# Tuning a helical minibinder against a carrier domain

We start with a helical minibinder of 81 residues, modelled against a carrier domain-containing protein from Paenibacillaceae.

Starting design: SFAEAREKVSLEEIRGIILRVIDRVRKAAERDPELREIARFNEERVDRVRYGGDKDIERYLEELRREHPPFYRVLMKIFSQ

Target: MARSEHVEGEVTLTIPQSALLEQLITKKLCEVFNRTVEVGSETDLRDEGLDSLKMIALIVSIEVEFDIQIDDDDLLIDNFSSIKKIAILLSGKYGEQ

Structure prediction before any mutation:
């Protein structure tokens, strides 16, 4: 009796979206900006004042919170330009521990 | 302030966070010219942070507050979380 699973010709892509993760990201943004940041998940954070230094602060805060180390290749402001992009990066590349 | 942070966290935790931020700035500065000046500021001082005591780290933070106030403010927020 063979136990095998064959998934052929069917690919279902579900982008996990965690409301809790986006809430945590928003909390850290408020701390980094030193003000309330209540924006949509696709709002361009550079328009809200995100610059390279704030991005680094956010990255280190996240690394400390989740005990992870974000790869150097991901340290681009475009990867952190919206709450949605940050959540996708974290849940996709860094979410399986 | 450094004094307030030290009431909440150990010197070694403060040192670790500062060194992690310095490392992140160094690496990001390779592709982001906006970070070049602060990266240079940090590299001139990283041995002081790595090997120094309370007074050395306090001096780094005082110099940072004077030369790069937004970066100083960011570090203080990280210490308080």
């Amino acid at each position: 009796m063979a136990r095998s699973e064959h998934v052929e010709g069917e690919v279902t892509l579900t982008i996990p979206q965690s409301a809790l993760l986006e809430q945590l990201i928003t909390k850290k943004l408020c701390e980094v900006f030193n003000r309330t940041v209540e924006v949509g998940s696709e709002t361009d954070l550079r328009d809200e004042g995100l610059d390279s230094l704030k991005m680094i602060a956010l990255i280190v805060s996240i690394e400390v919170e989740f005990d992870i180390q974000i790869d150097d290749d991901d340290l681009l402001i475009d990867n952190f330009s919206s709450i949605k992009k940050i959540a996708i990066l974290l849940s996709g590349k860094y979410g399986e521990q | 302030s450094f004094a307030e942070a030290r009431e909440k966290v150990s010197l070694e935790e403060i040192r670790g966070i500062i060194l992690r931020v310095i490392d992140r700035v160094r690496k990001a500065a390779e592709r982001d010219p906006e970070l070049r000046e602060i990266a240079r500021f940090n590299e001139e001082r990283v041995d002081r942070v790595r090997y120094g005591g309370d007074k050395d780290i306090e001096r780094y933070l005082e110099e940072l507050r004077r030369e790069h106030p937004p970066f100083y403010r960011v570090l203080m927020k990280i210490f308080s979380q």

Every structure and every verdict on binding here comes from computation, not experiment.

The binder leans on the target with helices 2, 3 and 5. Its Val21, Val25, Leu35, Ile38, Phe71, Val74 and Ile78 cover a hydrophobic strip formed by the target's Leu53, Ile56, Ala57 and Val60. Alongside, binder Arg24 and Lys27 meet an acidic edge, where target Glu63 and Asp72 lie.

Each round makes one swap in the best binder so far, which we call the reference. A swap carries forward only if it improves the prediction.

## Round 1: D32E

Binder Asp32 sits in a loop and hydrogen-bonds to target Ser52. Lengthen it to glutamate, and predicted affinity stays about the same. Glu32 keeps the bond and also rests against the serine, so either acid seems to serve. We stay with aspartate.

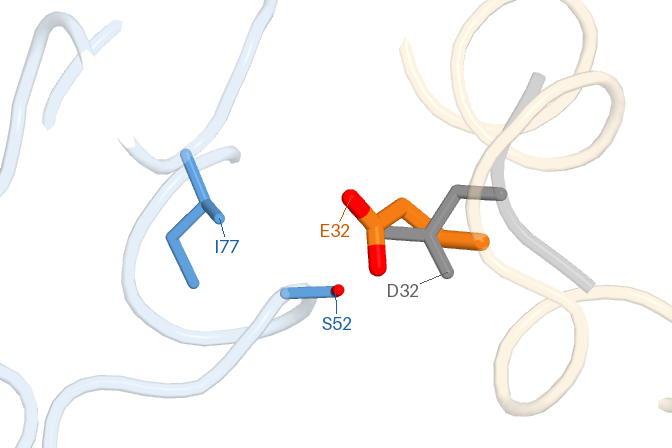
D32E beside target Ser52 and Ile77, with the old side chain gray, the new one orange and target residues blue. Dashes in these pictures mark polar contacts in a single prediction; only those that persist from model to model count as bonds in the text.

## Round 2: R31E

Now we reverse a charge on binder helix 2, where Arg31 hydrogen-bonds to the backbone of target Asp72. The swap is expected to make little difference, and the reference stands. Glutamate finds no lasting partner, which suggests that the arginine's bond is dispensable.

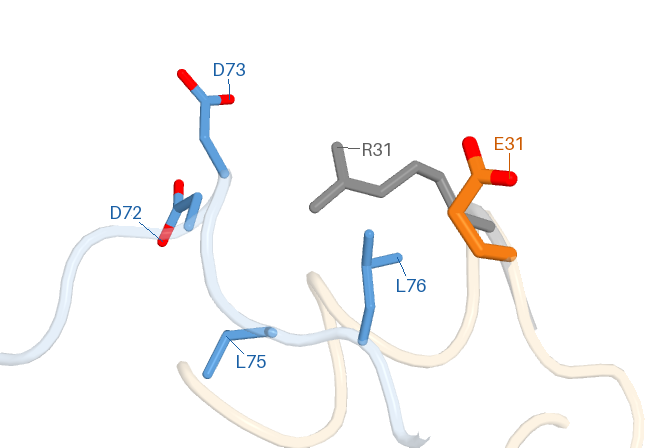
R31E with target Asp72, Asp73, Leu75 and Leu76.

## Round 3: V25I

Val25, on binder helix 2, lies against target Ile56, and isoleucine adds a carbon. Predicted affinity hardly moves, so valine stays. The larger side chain meets the same Ile56 and reaches nothing new.

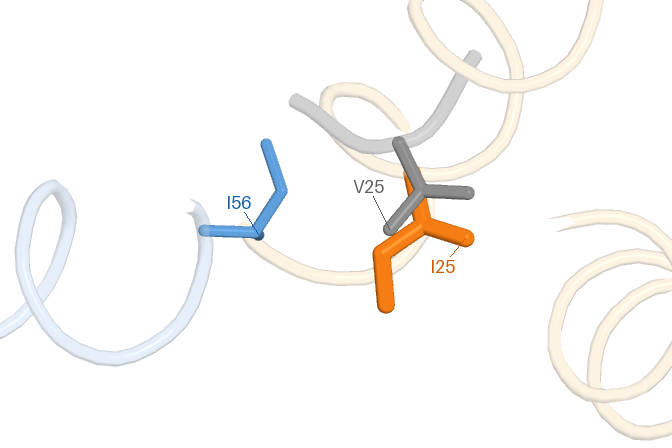
V25I next to target Ile56.

## Round 4: P70E

Over on binder helix 5, Pro70 has no consistent contact with the target, and we make it glutamate. This is predicted to strengthen binding, and P70E enters the reference.

Glu70 forms a salt bridge with target Lys54, while binder Gln81 gains contacts with target Ser61 and Val64. The charge pair is the likely benefit, though removing a proline may also suit the helix.

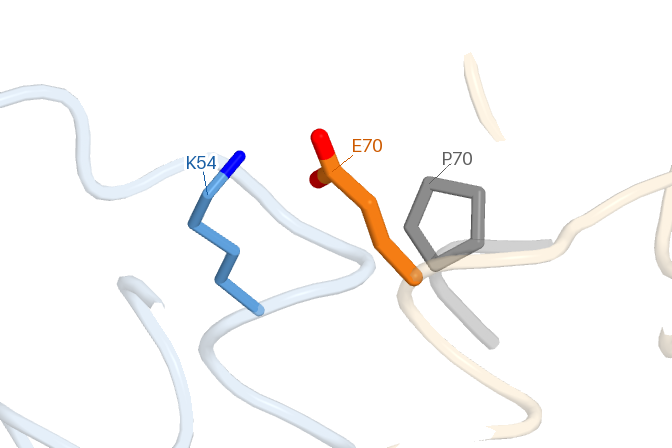
P70E near target Lys54, with the old binder overlaid on the new pose.

## Round 5: R24Y

Arg24, on binder helix 2, pairs with target Glu63 and Asp72, hydrogen-bonds to the backbone of Ile70, and touches Ile56 and Leu75. With tyrosine there, predicted affinity is about level, and we keep the reference.

The ring spreads across target Ile56, Ile59, Val60 and Leu75, and the hydroxyl bonds to Glu63 and the Ile70 backbone. Broader packing may roughly repay the lost salt bridges.

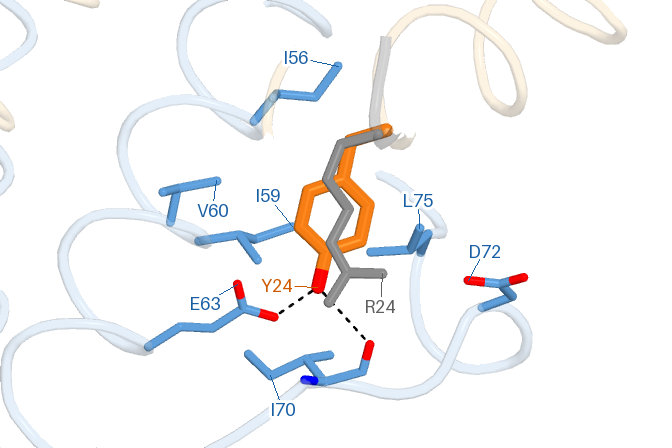
R24Y among target Ile56, Ile59, Val60, Glu63, Ile70, Asp72 and Leu75.

## Round 6: K77V

Lys77 on binder helix 5 rests against target Glu31. What does valine do in its place? Predicted affinity increases, and we carry K77V forward.

Val77 touches both Glu31 and Val32 of the target. The lysine has no salt bridge to lose, and a compact nonpolar group probably fits this surface better than a long, charged one.

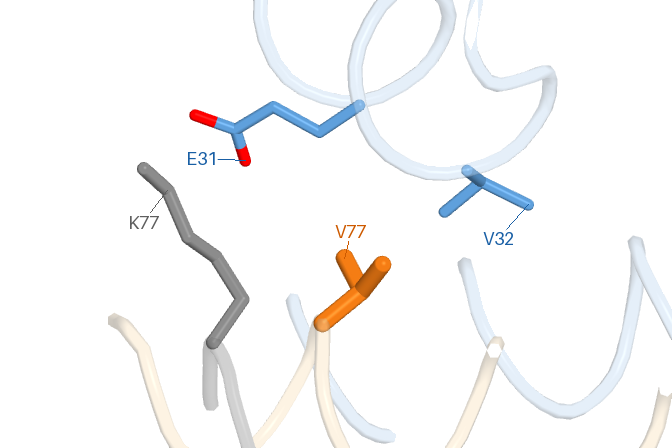
K77V beside target Glu31 and Val32.

## Round 7: R73W

One turn away, binder Arg73 hydrogen-bonds to the backbone of target Val32, and we try tryptophan. The swap is expected to hurt, so arginine remains. The ring lies against target Asn34 and the backbone bond disappears, apparently a poor trade at this polar spot.

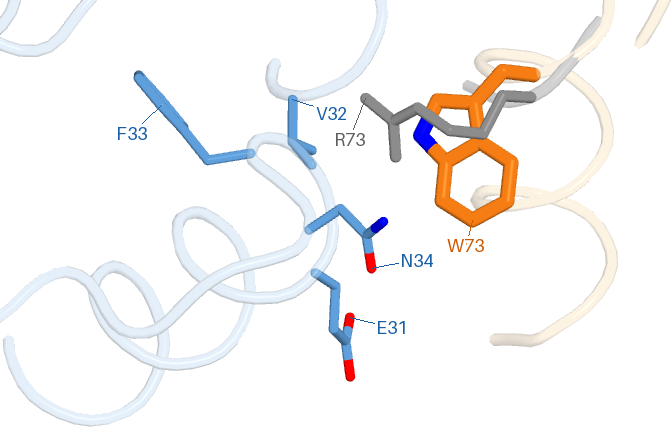
R73W with target Glu31, Val32, Phe33 and Asn34.

## Round 8: R24L

Back to binder Arg24, with its salt bridges to target Glu63 and Asp72, its bond to the Ile70 backbone and its contact with Ile56 and Leu75. This time it becomes leucine. Predicted affinity is higher, and R24L joins the reference.

Leu24 keeps just the nonpolar contacts. But notice binder Arg20: it leaves target Val60, settles against Gln69 and takes over the bond to Ile70. Plausibly, leucine suits the hydrophobic patch while its neighbour handles the polar work.

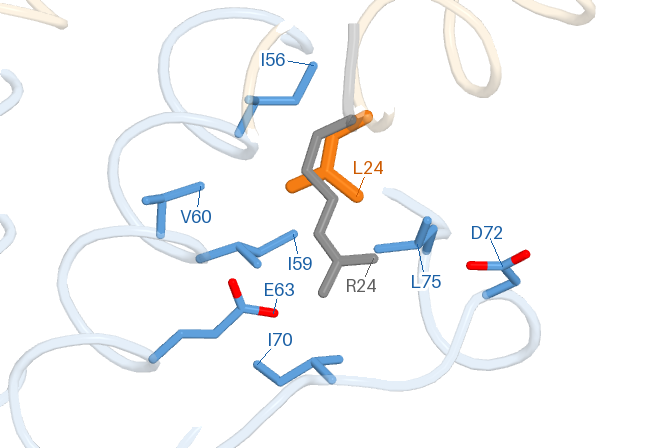
R24L among target Ile56, Ile59, Val60, Glu63, Ile70, Asp72 and Leu75.

## Round 9: L35E

Leu35, on binder helix 3, touches target Ser52 in the reference. Making it glutamate is predicted to weaken binding, and we leave that swap behind.

The serine contact survives, but binder Glu70 and Arg73 lose their bonds to target Lys54 and Val32. A charge beside the hydrophobic strip may be costly to bury and may disturb the fit farther away.

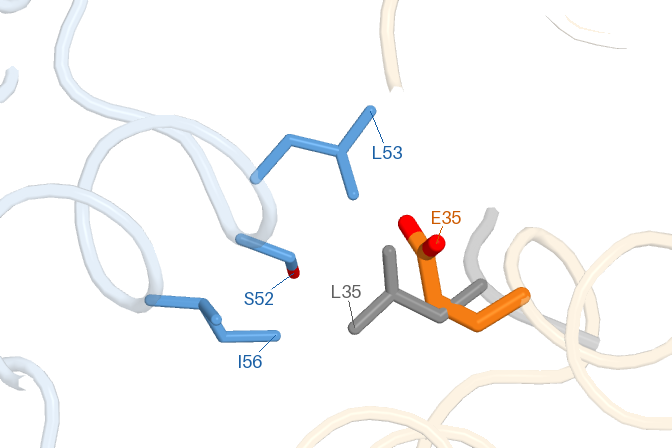
L35E near target Ser52, Leu53 and Ile56.

## Round 10: L24I

Binder Leu24 sits against target Ile56 and Leu75, and we exchange it for its isomer, isoleucine. Predicted affinity decreases, so leucine stays.

Ile24 has the same partners, yet the bridge from binder Glu70 to target Lys54 goes. Branching next to the backbone may change how the helix seats, though the local contacts don't show it.

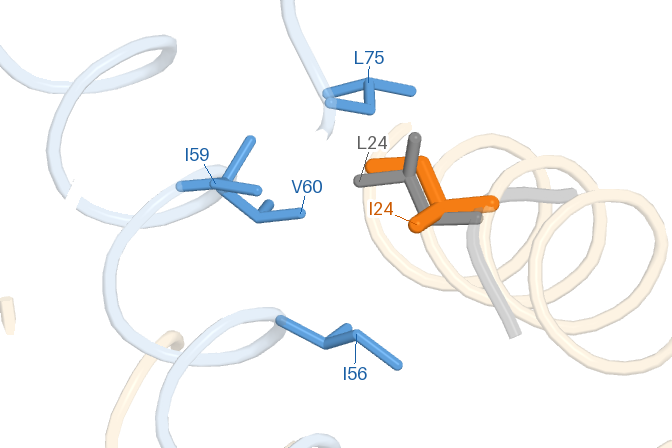
L24I with target Ile56, Ile59, Val60 and Leu75.

## Round 11: R20S

Arg20, on binder helix 2, forms a salt bridge with target Glu63, lies along Gln69 and bonds to the Ile70 backbone. We shorten it to serine. Predicted affinity is lower, and the reference holds.

Ser20 makes no stable contact, and the binder shifts. It picks up target Ser52 and Asp73 through its Glu34 and Arg31, but its Ile17, Val21 and Glu70 lose their partners. The arginine seems to help anchor the pose.

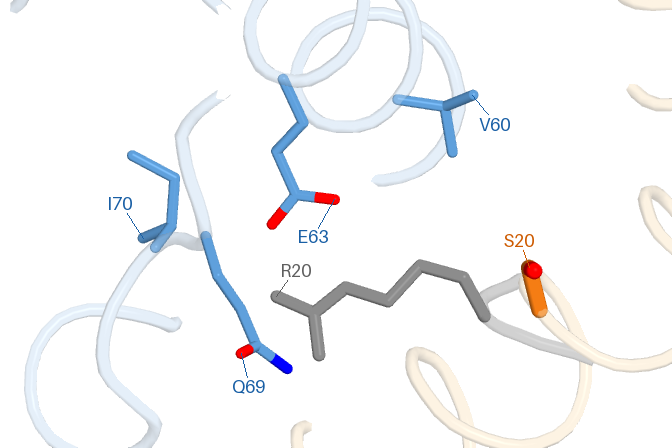
R20S with target Val60, Glu63, Gln69 and Ile70.

## Round 12: V77R

Binder Val77, now touching target Glu31, becomes arginine. This is expected to hurt binding, and valine remains.

Arg77 bonds to the backbone of target Glu31 and touches Asn34, without forming a salt bridge. Meanwhile, binder Arg73 loses its bond to target Val32. As with lysine, a long positive side chain appears less suitable here than valine.

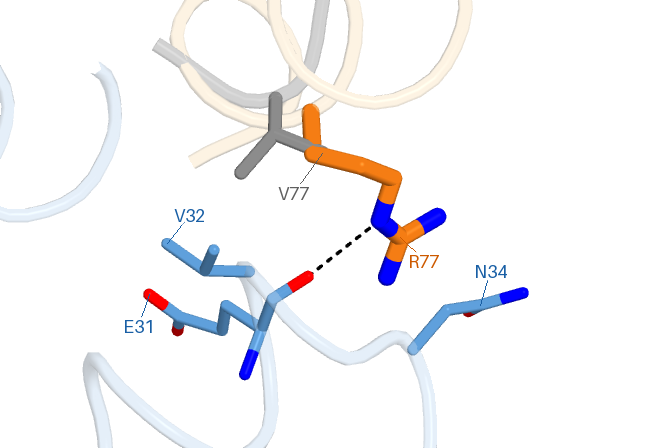
V77R beside target Glu31, Val32 and Asn34.

## Round 13: E70L

Next we put leucine in place of binder Glu70, the salt-bridge partner of target Lys54. Predicted affinity decreases, so we keep glutamate. Leu70 only grazes target Leu53. Since leucine is comfortable in helices, glutamate's advantage probably goes beyond simply replacing proline.

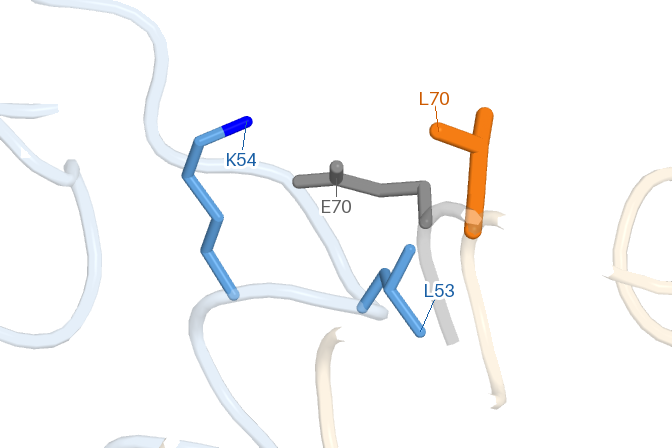
E70L near target Leu53 and Lys54.

## Round 14: R20I

We return to binder Arg20, which holds target Glu63, Gln69 and Ile70, and try isoleucine. The swap is predicted to weaken binding and is set aside.

Ile20 keeps none of those contacts. The pose moves, and binder Ile17, Glu70 and Arg73 lose their partners too. Hydrophobic bulk seems no substitute for reach and charge.

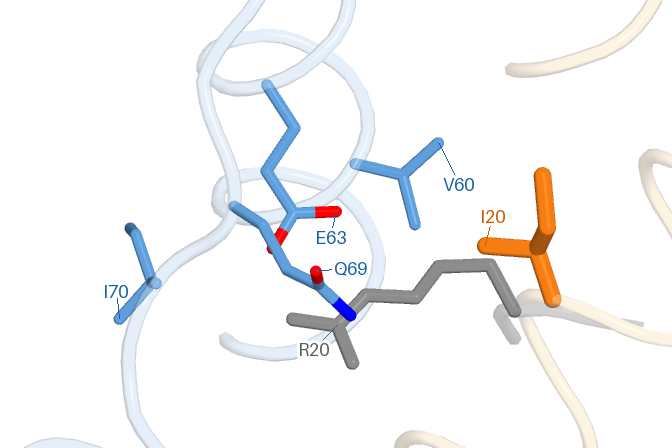
R20I with target Val60, Glu63, Gln69 and Ile70.

## Round 15: V25L

Binder Val25, still against target Ile56, now becomes leucine. Predicted affinity is essentially unchanged, as is the reference.

Leu25 also meets Ile56. Binder Val21 and Leu35 gain packing on the hydrophobic strip, while Glu70 loses its bridge to target Lys54. These changes may cancel, so losing that bridge doesn't always decide the outcome.

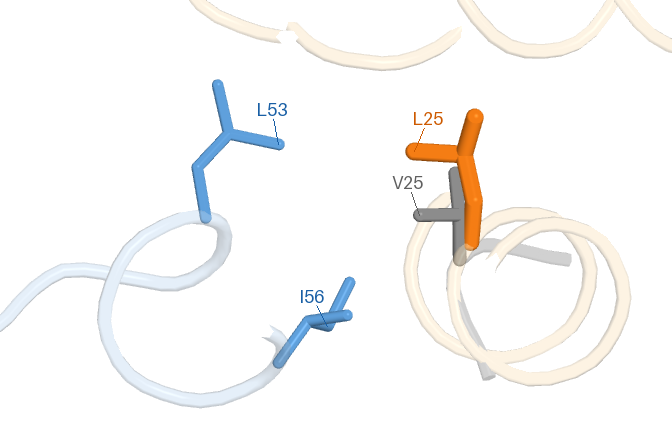
V25L next to target Leu53 and Ile56.

## Round 16: L24V

Here we trim binder Leu24, on target Ile56 and Leu75, to valine. Predicted affinity is lower, and leucine keeps its place.

Val24 still reaches both residues, but binder Arg73 loses its bond to target Val32. Valine, like isoleucine, branches next to the backbone, which supports the idea that shape matters at this position.

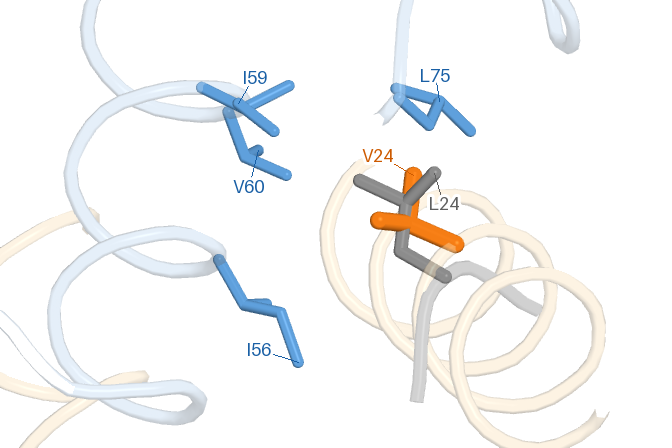
L24V with target Ile56, Ile59, Val60 and Leu75.

## Round 17: R20Q

Glutamine, polar and neutral, replaces binder Arg20 opposite target Glu63, Gln69 and Ile70. Predicted affinity decreases sharply, and we retain arginine.

Gln20 manages only a hydrogen bond to Glu63, and binder Ile17, Glu70 and Arg73 lose their contacts. Missing charge and reach again offer a likely cause, but the contacts don't explain why the drop exceeds those with serine and isoleucine.

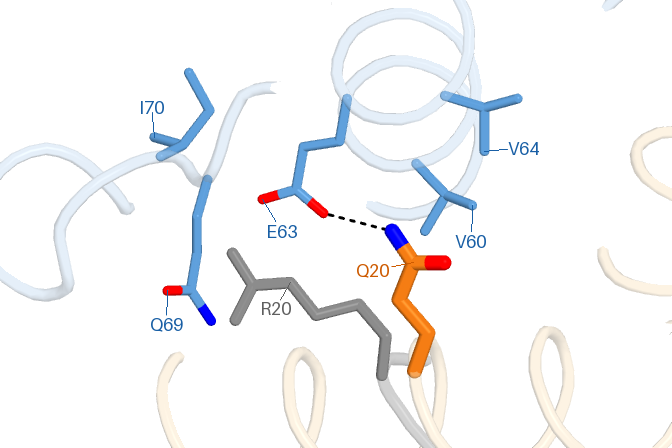
R20Q with target Val60, Glu63, Val64, Gln69 and Ile70.

## Round 18: F2S

Phe2, on binder helix 1, has no regular partner on the target, and we change it to serine. This is expected neither to help nor to hurt, so the reference stays. Ser2 doesn't engage the target either, as fits a position outside the interface.

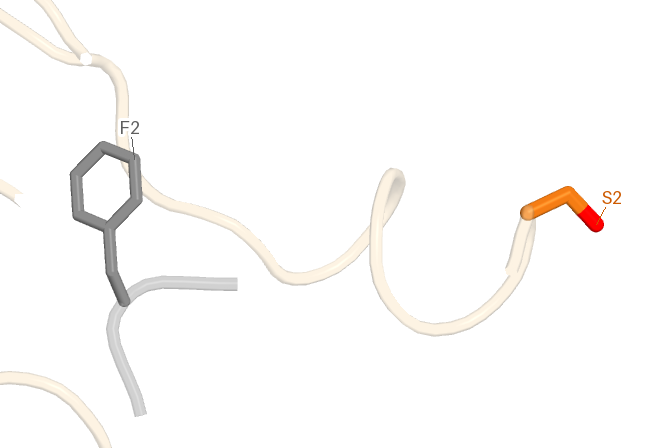
F2S with the old binder overlaid on the new pose and no target residue near enough to draw.

## Round 19: E70I

Binder Glu70, paired with target Lys54, becomes isoleucine. The change is predicted to weaken binding, and glutamate stays. The new side chain merely brushes target Leu53, which, as with leucine, probably cannot repay the lost salt bridge.

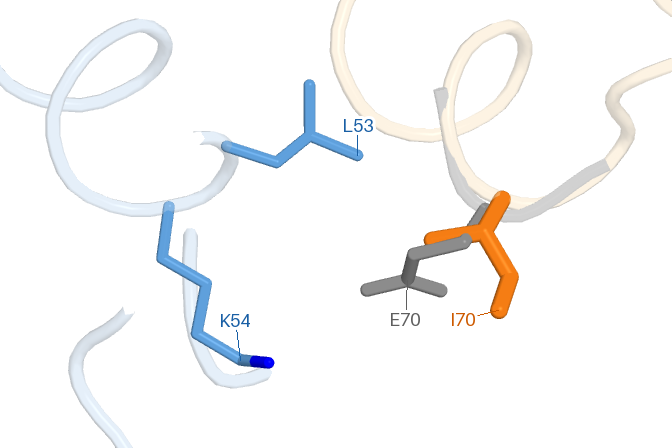
E70I near target Leu53 and Lys54.

## What this target wants

The best design of the series carries R24L, P70E and K77V, and its predicted affinity is far higher than the starting design's, with a confidently modelled interface.

Final design: SFAEAREKVSLEEIRGIILRVIDLVRKAAERDPELREIARFNEERVDRVRYGGDKDIERYLEELRREHPEFYRVLMVIFSQ

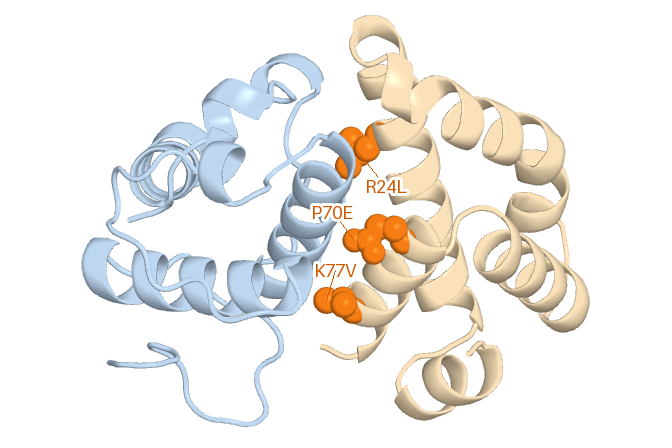
The final complex, with the target pale blue, the binder pale orange and the side chains changed by R24L, P70E and K77V as orange spheres.

So what do the predictions favor? First, nonpolar cover for the target's hydrophobic strip, supplied by binder Val21, Leu24, Val25, Phe71, Val74 and Ile78. Position 24, facing target Ile56 and Leu75, prefers leucine to arginine, isoleucine or valine. Position 25 is more forgiving and takes valine, isoleucine or leucine about equally.

Second, they favor specific polar partners around that strip. The binder does best with arginine at 20 for target Glu63 and the Ile70 backbone, glutamate at 70 for target Lys54, and arginine rather than tryptophan at 73 for the backbone of target Val32. The swaps tried at binder positions 2, 31 and 32 matter little.

Finally, the predictions argue against neutral replacements for binder Arg20 or Glu70, against an acid in place of Leu35, and against lysine or arginine at 77, where compact valine is preferred even with a target glutamate close by.